# Side-chain swaps in a minibinder against a bacterial aspartic protease

The target is a bacterial clan AA aspartic protease, possibly a single domain of the full protein.

Target sequence: MISGSVRNREAIIEIEVSAPGQPPQQVAAVIDTGYNGYLTLPGQLVTALRLPFVGHRRGTLADGSVTRLDVYLATVPWHGHPKEVLISQAAGAPLIGMSLLDGSRMTVDVVDGGDVTIDELP

Starting 68-residue minibinder: GLVTLDFEPLVPVDGRMVLRTLVVDAGGGNVTRAEFKRTMREQFPNFPDEVFDRVANILYEEFRRLVQ

Here is the predicted structure of the unmutated complex.
Amino acid sequence: MISGSVRNREAIIEIEVSAPGQPPQQVAAVIDTGYNGYLTLPGQLVTALRLPFVGHRRGTLADGSVTRLDVYLATVPWHGHPKEVLISQAAGAPLIGMSLLDGSRMTVDVVDGGDVTIDELP
Amino acid sequence: GLVTLDFEPLVPVDGRMVLRTLVVDAGGGNVTRAEFKRTMREQFPNFPDEVFDRVANILYEEFRRLVQ
């Protein structure tokens, strides 16, 4: 079971992110069901984690314009197993998207300090 | 039919690095993981070997969801 809490009206969990051959780092990430990718990280974390660049994916900016985002490869322990994910580099808080949540049930008590739980579906 | 995946690695063309979109022929929807990886390698022959299988596995699972 993956767990976290609500702070400032954001559902937040701590995840471990690593590149091949590098030690993992703890990352606080916001759950964003409107994001269809796996995970976003700001550029400073991408650099600090030494994530390998692998290409580009499309992203929509706040003004509605579509741009190409740099994409990196990372490993995240997820439901007790290492999961390979694509990281899109984007400014702001790290975001967890629907591609990482796929196959999970998420429950959120939407109050300050409320529980976030993510369970694997059978 | 041709399926376009939302992934564009850099490829060398005439001494320049350009973005190329991954396109896979889904046929009747029976493309295996091995066939997918062969197609991806053919389109991106210079894709780094050390990450190729990991990225290809991720993209194959995305491909399968698109054709279901």

The target's site centres on a strand running from V54 to R58, flanked by strand residues R68, L73 and E84 to L86 and loop residues P20, Y38 and P52. All structures and outcomes here are computed, and none has experimental confirmation. Each round makes swaps in the binder and compares the result with the parent, the best design so far.

## Round 1: V51M and R54L

The predicted result of V51M with R54L is a setback. M51, in a binder loop, keeps valine's contacts with target P52, V54 and L73. L54, in the second helix, retains target L73 and E84 but loses P20, and binder E8 stops packing against target R68. The added hydrophobicity brings no new partners, and the parent stays.

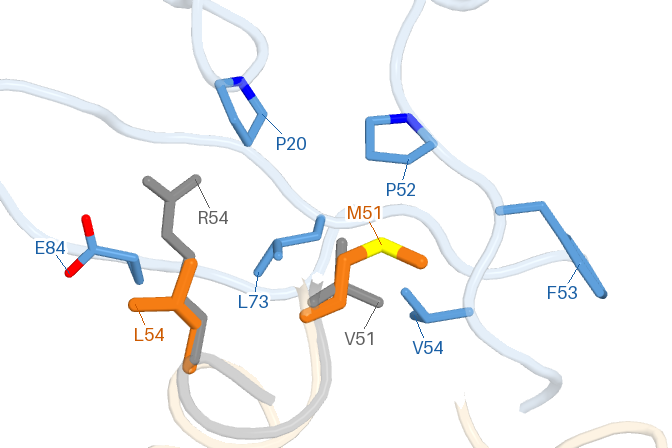
V51M and R54L near target P20, P52, V54, L73 and E84, with old side chains gray, new ones orange and target residues blue. These views use one predicted model apiece and draw its polar contacts as dashes; the discussion ignores those that don't recur across predictions.

## Round 2: L19W, F47Y and E62R

L19W, F47Y and E62R bring a large predicted loss in complex formation. On the binder's third strand, W19 trades target H56 for R58, while loop residue Y47 hydrogen-bonds to the backbone of target V54. Helix residue 62 loses its hydrogen bond to target Y38 and its salt bridge to target R57. Placing a positive charge near that arginine plausibly contributes.

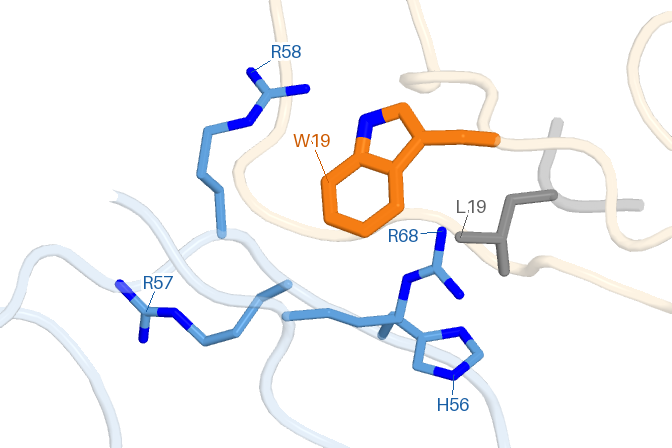
L19W beside target H56, R57, R58 and R68.

## Round 3: D6E and F7M

D6E and F7M, in the binder's first loop, are predicted to reduce binding. E6 gains a salt bridge to target R58 but loses aspartate's hydrogen bond to its backbone. M7 touches target V54 and R57 instead of V54 and G55. Binder E8 also loses target R68, and binder F47 loses target V54, suggesting that the disturbance spreads.

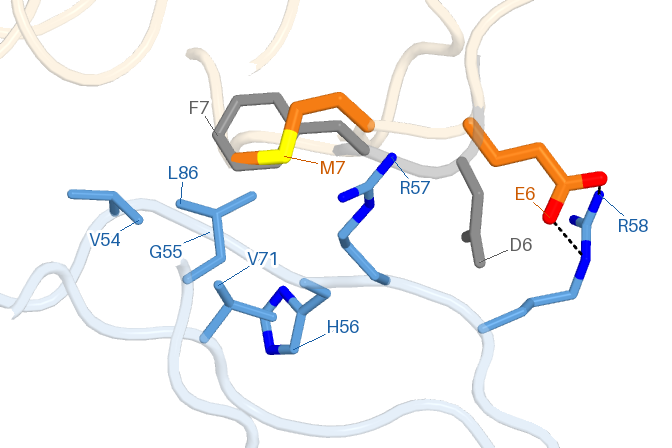
D6E and F7M along target V54 to R58.

## Round 4: D6M, E8Y and F47L

D6M, E8Y and F47L amount to a major predicted setback. The variant has no reliable placement, so its contacts cannot be read. It removes two acidic residues facing the target's arginine-rich patch and the aromatic ring resting on target V54, any of which could matter.

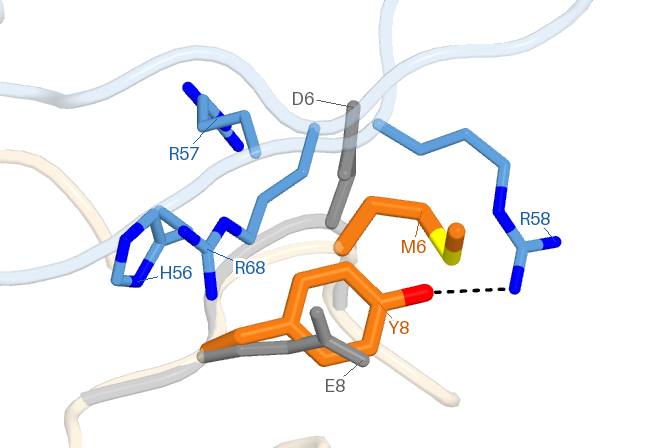
D6M and E8Y near target H56, R57, R58 and R68.

## Round 5: D6N, R20Q and T39V

With D6N, R20Q and T39V, the model shows a gain in complex formation. N6 keeps the packing on target R57 and R58 and the bond to R58's backbone, though not the backbone bond to R57. Binder E8 gains a salt bridge to target R58. Q20 in the third strand and V39 in the first helix make no persistent target contact. Credit cannot be divided, and all three enter the parent.

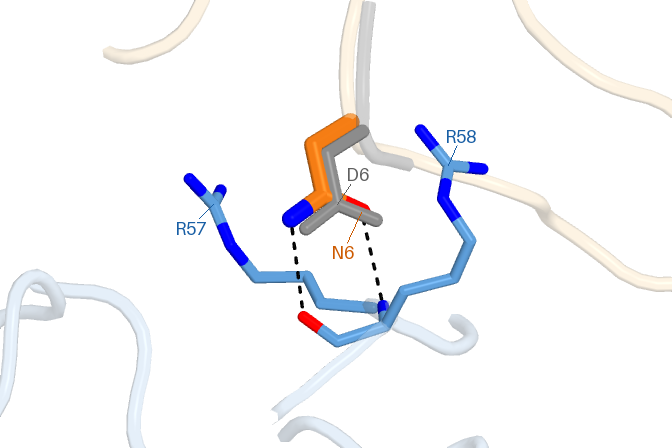
D6N beside target R57 and R58.

## Round 6: L19Y and V67I

L19Y and V67I are predicted to enhance binding. Y19 packs against target H56 and R68 as leucine did, and its ring may suit their flat side chains better. I67, at the end of the second helix, has no stable target contact, and binder L10 loses target F53. The contacts alone do not explain the gain. Both swaps are carried forward.

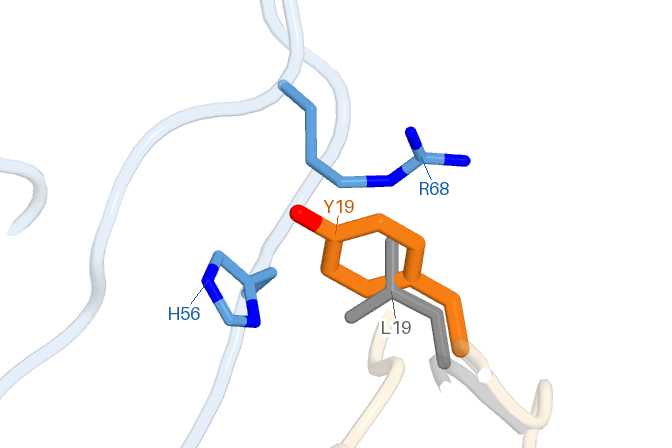
L19Y beside target H56 and R68.

## Round 7: Q20R and Q43N

The computed outcome of Q20R with Q43N, in the first helix, is a setback. Neither position holds a lasting contact with the target, yet binder E8 loses a backbone hydrogen bond to target H56 and binder L10 stops touching that histidine. The effect appears indirect.

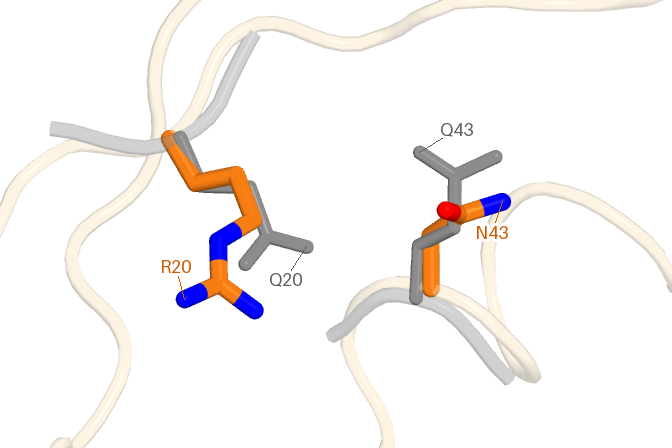
Q20R and Q43N, with no target residue close enough to draw.

## Round 8: F47I and E62H

F47I and E62H cause a large modelled loss in complex formation. No dependable bound arrangement emerges. The swaps remove both the ring on target V54 and the carboxylate paired with target R57, so the cause could lie at either spot.

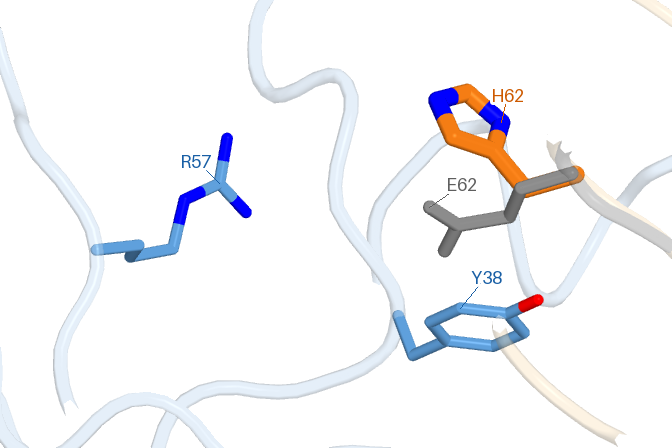
E62H near target Y38 and R57.

## Round 9: N6D and V51F

N6D and V51F are predicted to reduce binding sharply. D6 keeps its hydrogen bonds but stops packing on target R58, while F51 contacts the same target P52, V54 and L73 as valine. Binder E8 loses a backbone bond to target H56 and its salt bridge to R58, and binder L10 also loses H56. The bulkier ring may shift the binder on the target.

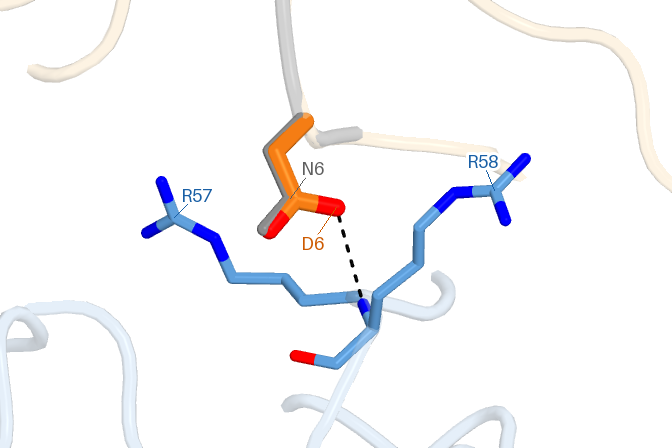
N6D beside target R57 and R58.

## Round 10: F7W, I58Y and E62A

F7W, I58Y and E62A produce a major computed setback. The model cannot place the binder with confidence. In the parent, F7 covers target V54 and G55, and helix residue I58 sits against target Y38, E84, V85 and L86. Larger rings may crowd both spots, while A62 cannot pair with target R57.

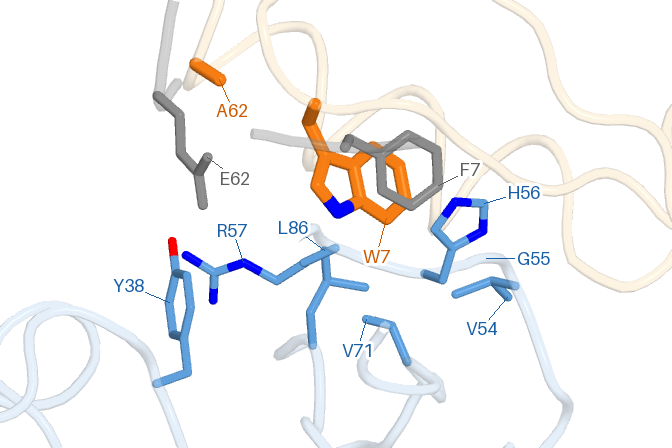
F7W and E62A near target Y38, V54, G55 and R57.

## Round 11: P9S, I58K and L59A

For P9S, I58K and L59A, the predicted consequence is a large loss. The bound position is unresolved. Binder P9 and L59 only graze the target in the parent, so putting a charge on the largely nonpolar patch beneath binder I58 is a likely, but unisolated, cause.

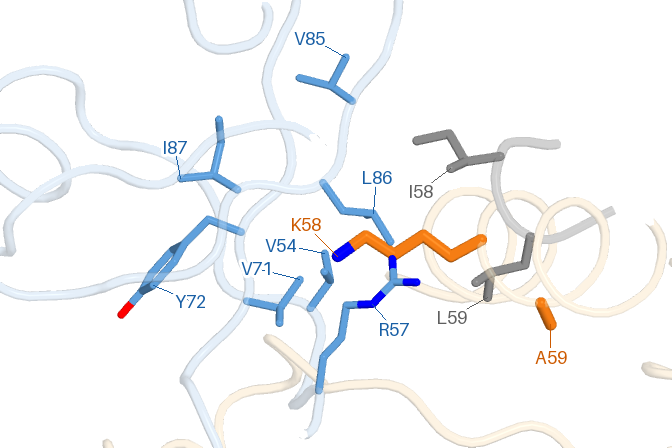
I58K and L59A laid onto the parent's pose, near target V54, R57, V85 and L86.

## Round 12: N6D, P9R and N46S

N6D, P9R and N46S are expected to enhance binding. On the binder's second strand, P9 only brushes target V54 and G55, whereas R9 packs on V54 and hydrogen-bonds to its backbone. Arginine offers hydrogen-bond donors that proline lacks, which may explain the gain. D6 keeps asparagine's contacts, and loop residue S46 has no regular partner.

Binder E8 gains packing on target H56 and R68 but loses the R58 salt bridge and one backbone bond to H56, and binder L10 loses H56. All three swaps join the parent. The return of D6 here also points to V51F as the likelier problem in round 9.

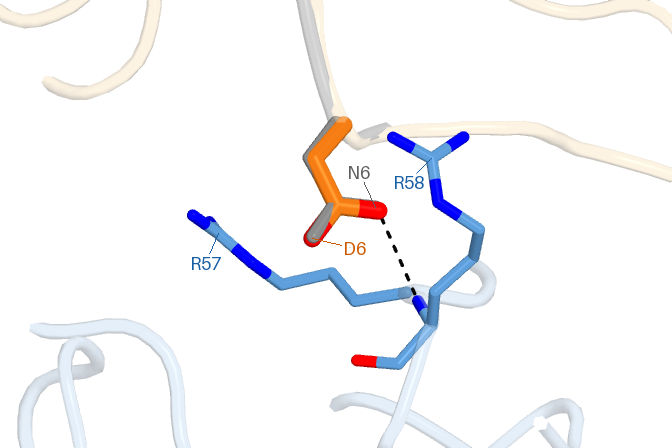
N6D next to target R57 and R58.

## Round 13: E8I, R54K and V55R

The predicted result of E8I, R54K and V55R is a major setback. No trustworthy complex forms in the model. I8 cannot make a salt bridge to target R68, and binder R55 puts a long, charged side chain where valine packs against target V54 and L73. Either could contribute, as could K54.

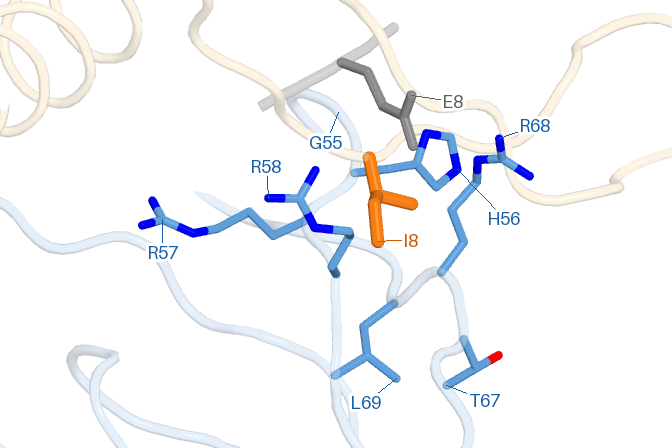
E8I laid onto the parent's pose, near target H56, R58 and R68.

## Round 14: R54T, I58Y and E62A

R54T, I58Y and E62A lead to a large computed loss in complex formation. The binder's placement is again uncertain. The variant shares I58Y and E62A with round 10, so F7W is not required for such a loss.

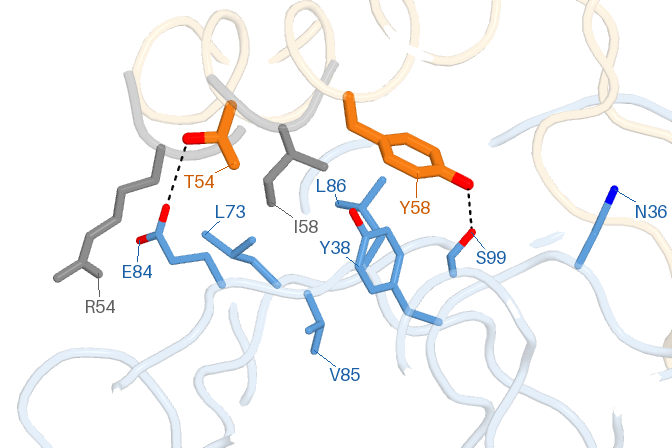
R54T and I58Y near target Y38, L73, E84, V85 and L86.

## Round 15: R54Q and L59M

R54Q and L59M leave predicted binding about the same. Q54 keeps target L73 and E84 but loses P20, M59 skims target R57 and L86 as leucine did, and binder V55 gains target L86. Neither the charge at binder position 54 nor its P20 contact seems essential. The parent is retained.

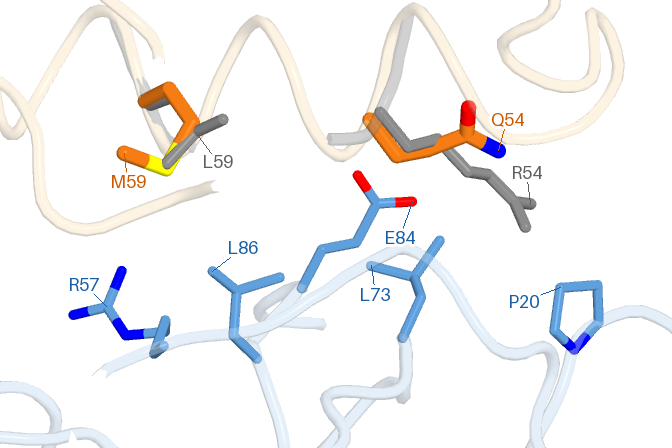
R54Q and L59M near target P20, R57, L73, E84 and L86.

## Round 16: D6N, P12K and R64K

D6N, P12K and R64K make a neutral change in the model. N6 reproduces aspartate's contacts, neither lysine engages the target consistently, and binder E8 regains its salt bridge to target R58. Shape and hydrogen bonding appear to matter more than charge at position 6. The parent is unchanged.

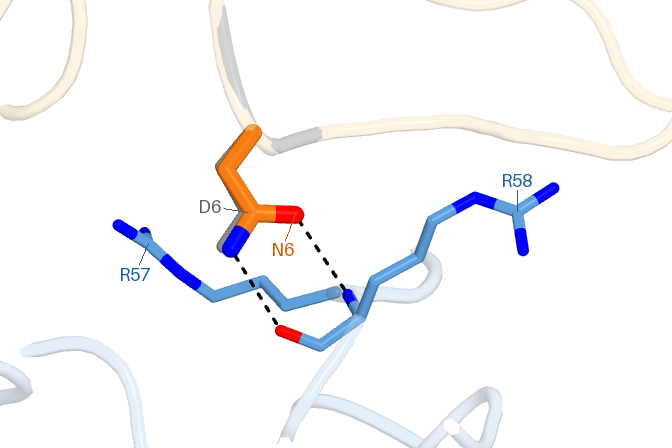
D6N next to target R57 and R58.

## Round 17: E8R, L59E and E62Q

E8R, L59E and E62Q give a large predicted loss in complex formation. The model finds no convincing placement. The swaps remove the acidic partners of target R68 and R57 and add a charge near target L86, all plausible liabilities.

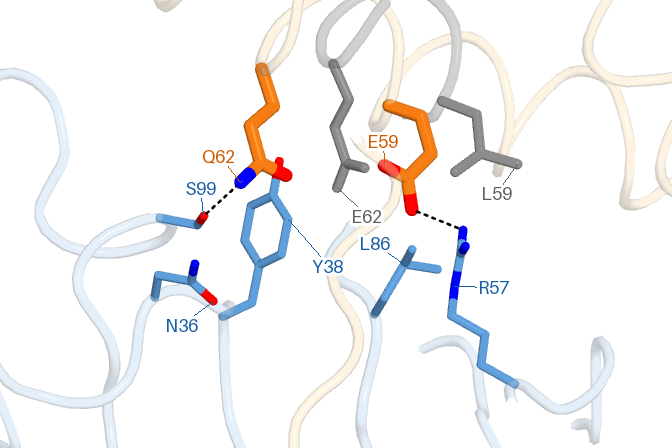
L59E and E62Q near target Y38, R57 and L86.

## Round 18: E8S and R54H

E8S and R54H are predicted to do little to binding. S8 loses the salt bridge to target R68 and the side-chain packing, but keeps the backbone pairing with target H56. H54 loses target P20 and hydrogen-bonds to E84. Binder V55 gains target L86, while binder R9 stops packing on target V54. The salt bridge thus appears dispensable, unless the new contacts offset it. The parent stays.

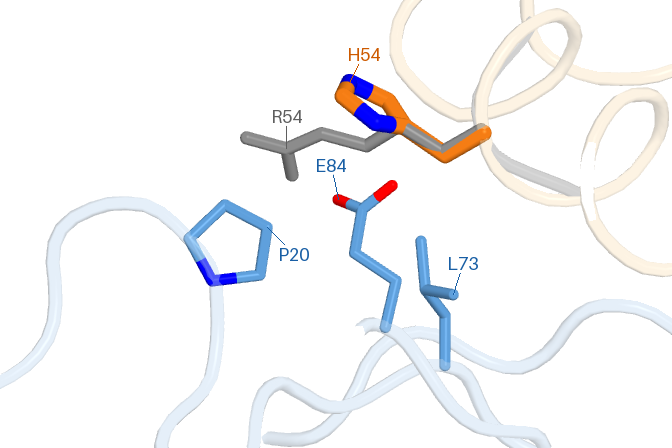
R54H near target P20, L73 and E84.

## Round 19: I58Y and L59Q

The computed outcome of I58Y with L59Q is a major setback. No reliable complex is obtained, even with binder E62 intact. Tyrosine may be too large for the patch around target V85 and L86, though a polar residue at binder position 59 could also be responsible.

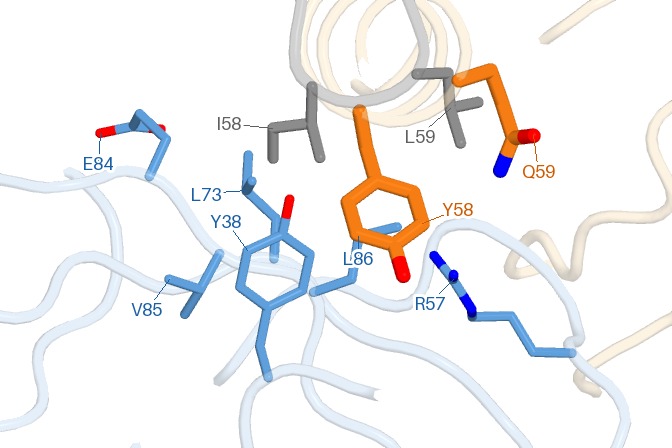
I58Y and L59Q laid onto the parent's pose, near target Y38, R57, V85 and L86.

## The resulting design

The best design comes from round 12 and carries P9R, L19Y, R20Q, T39V, N46S and V67I. It is predicted to bind far better than the start, with a confidently modelled interface.

Final sequence: GLVTLDFERLVPVDGRMVYQTLVVDAGGGNVTRAEFKRVMREQFPSFPDEVFDRVANILYEEFRRLIQ

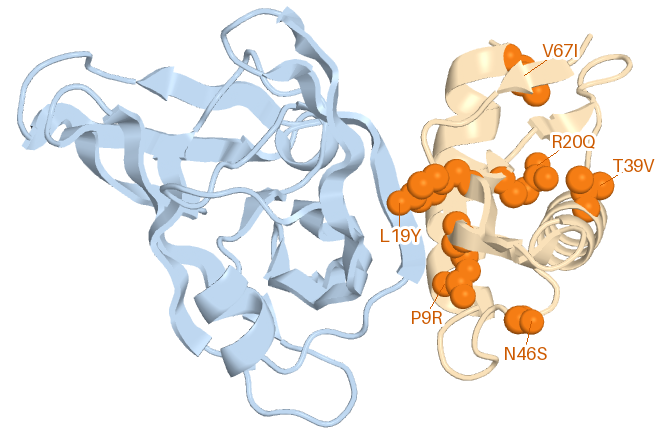
The whole final complex, with the target pale blue, the binder pale orange and side chains that differ from the start as orange spheres.

## What this target wants from a binder

The predictions favor a binder that runs along the target's V54 to R58 strand. That means aspartate or asparagine at binder position 6, phenylalanine at 7, backbone pairing with target H56 at 8, where glutamate or serine fits, and arginine at 9 bonding to the backbone of target V54. Tyrosine at 19 covers target H56 and R68.

They also favor binder F47 and the compact, nonpolar V51, V55 and I58 over the patch formed by target V54, L73, V85 and L86, with binder E62 opposite target R57. Binder position 54 accepts arginine, glutamine or histidine, and 59 accepts leucine or methionine.

The predictions argue against added bulk at binder positions 51 and 58, charge at 55 or 58, and replacing F47 or E62. Every round changes several residues together, so these single-position preferences remain inferences.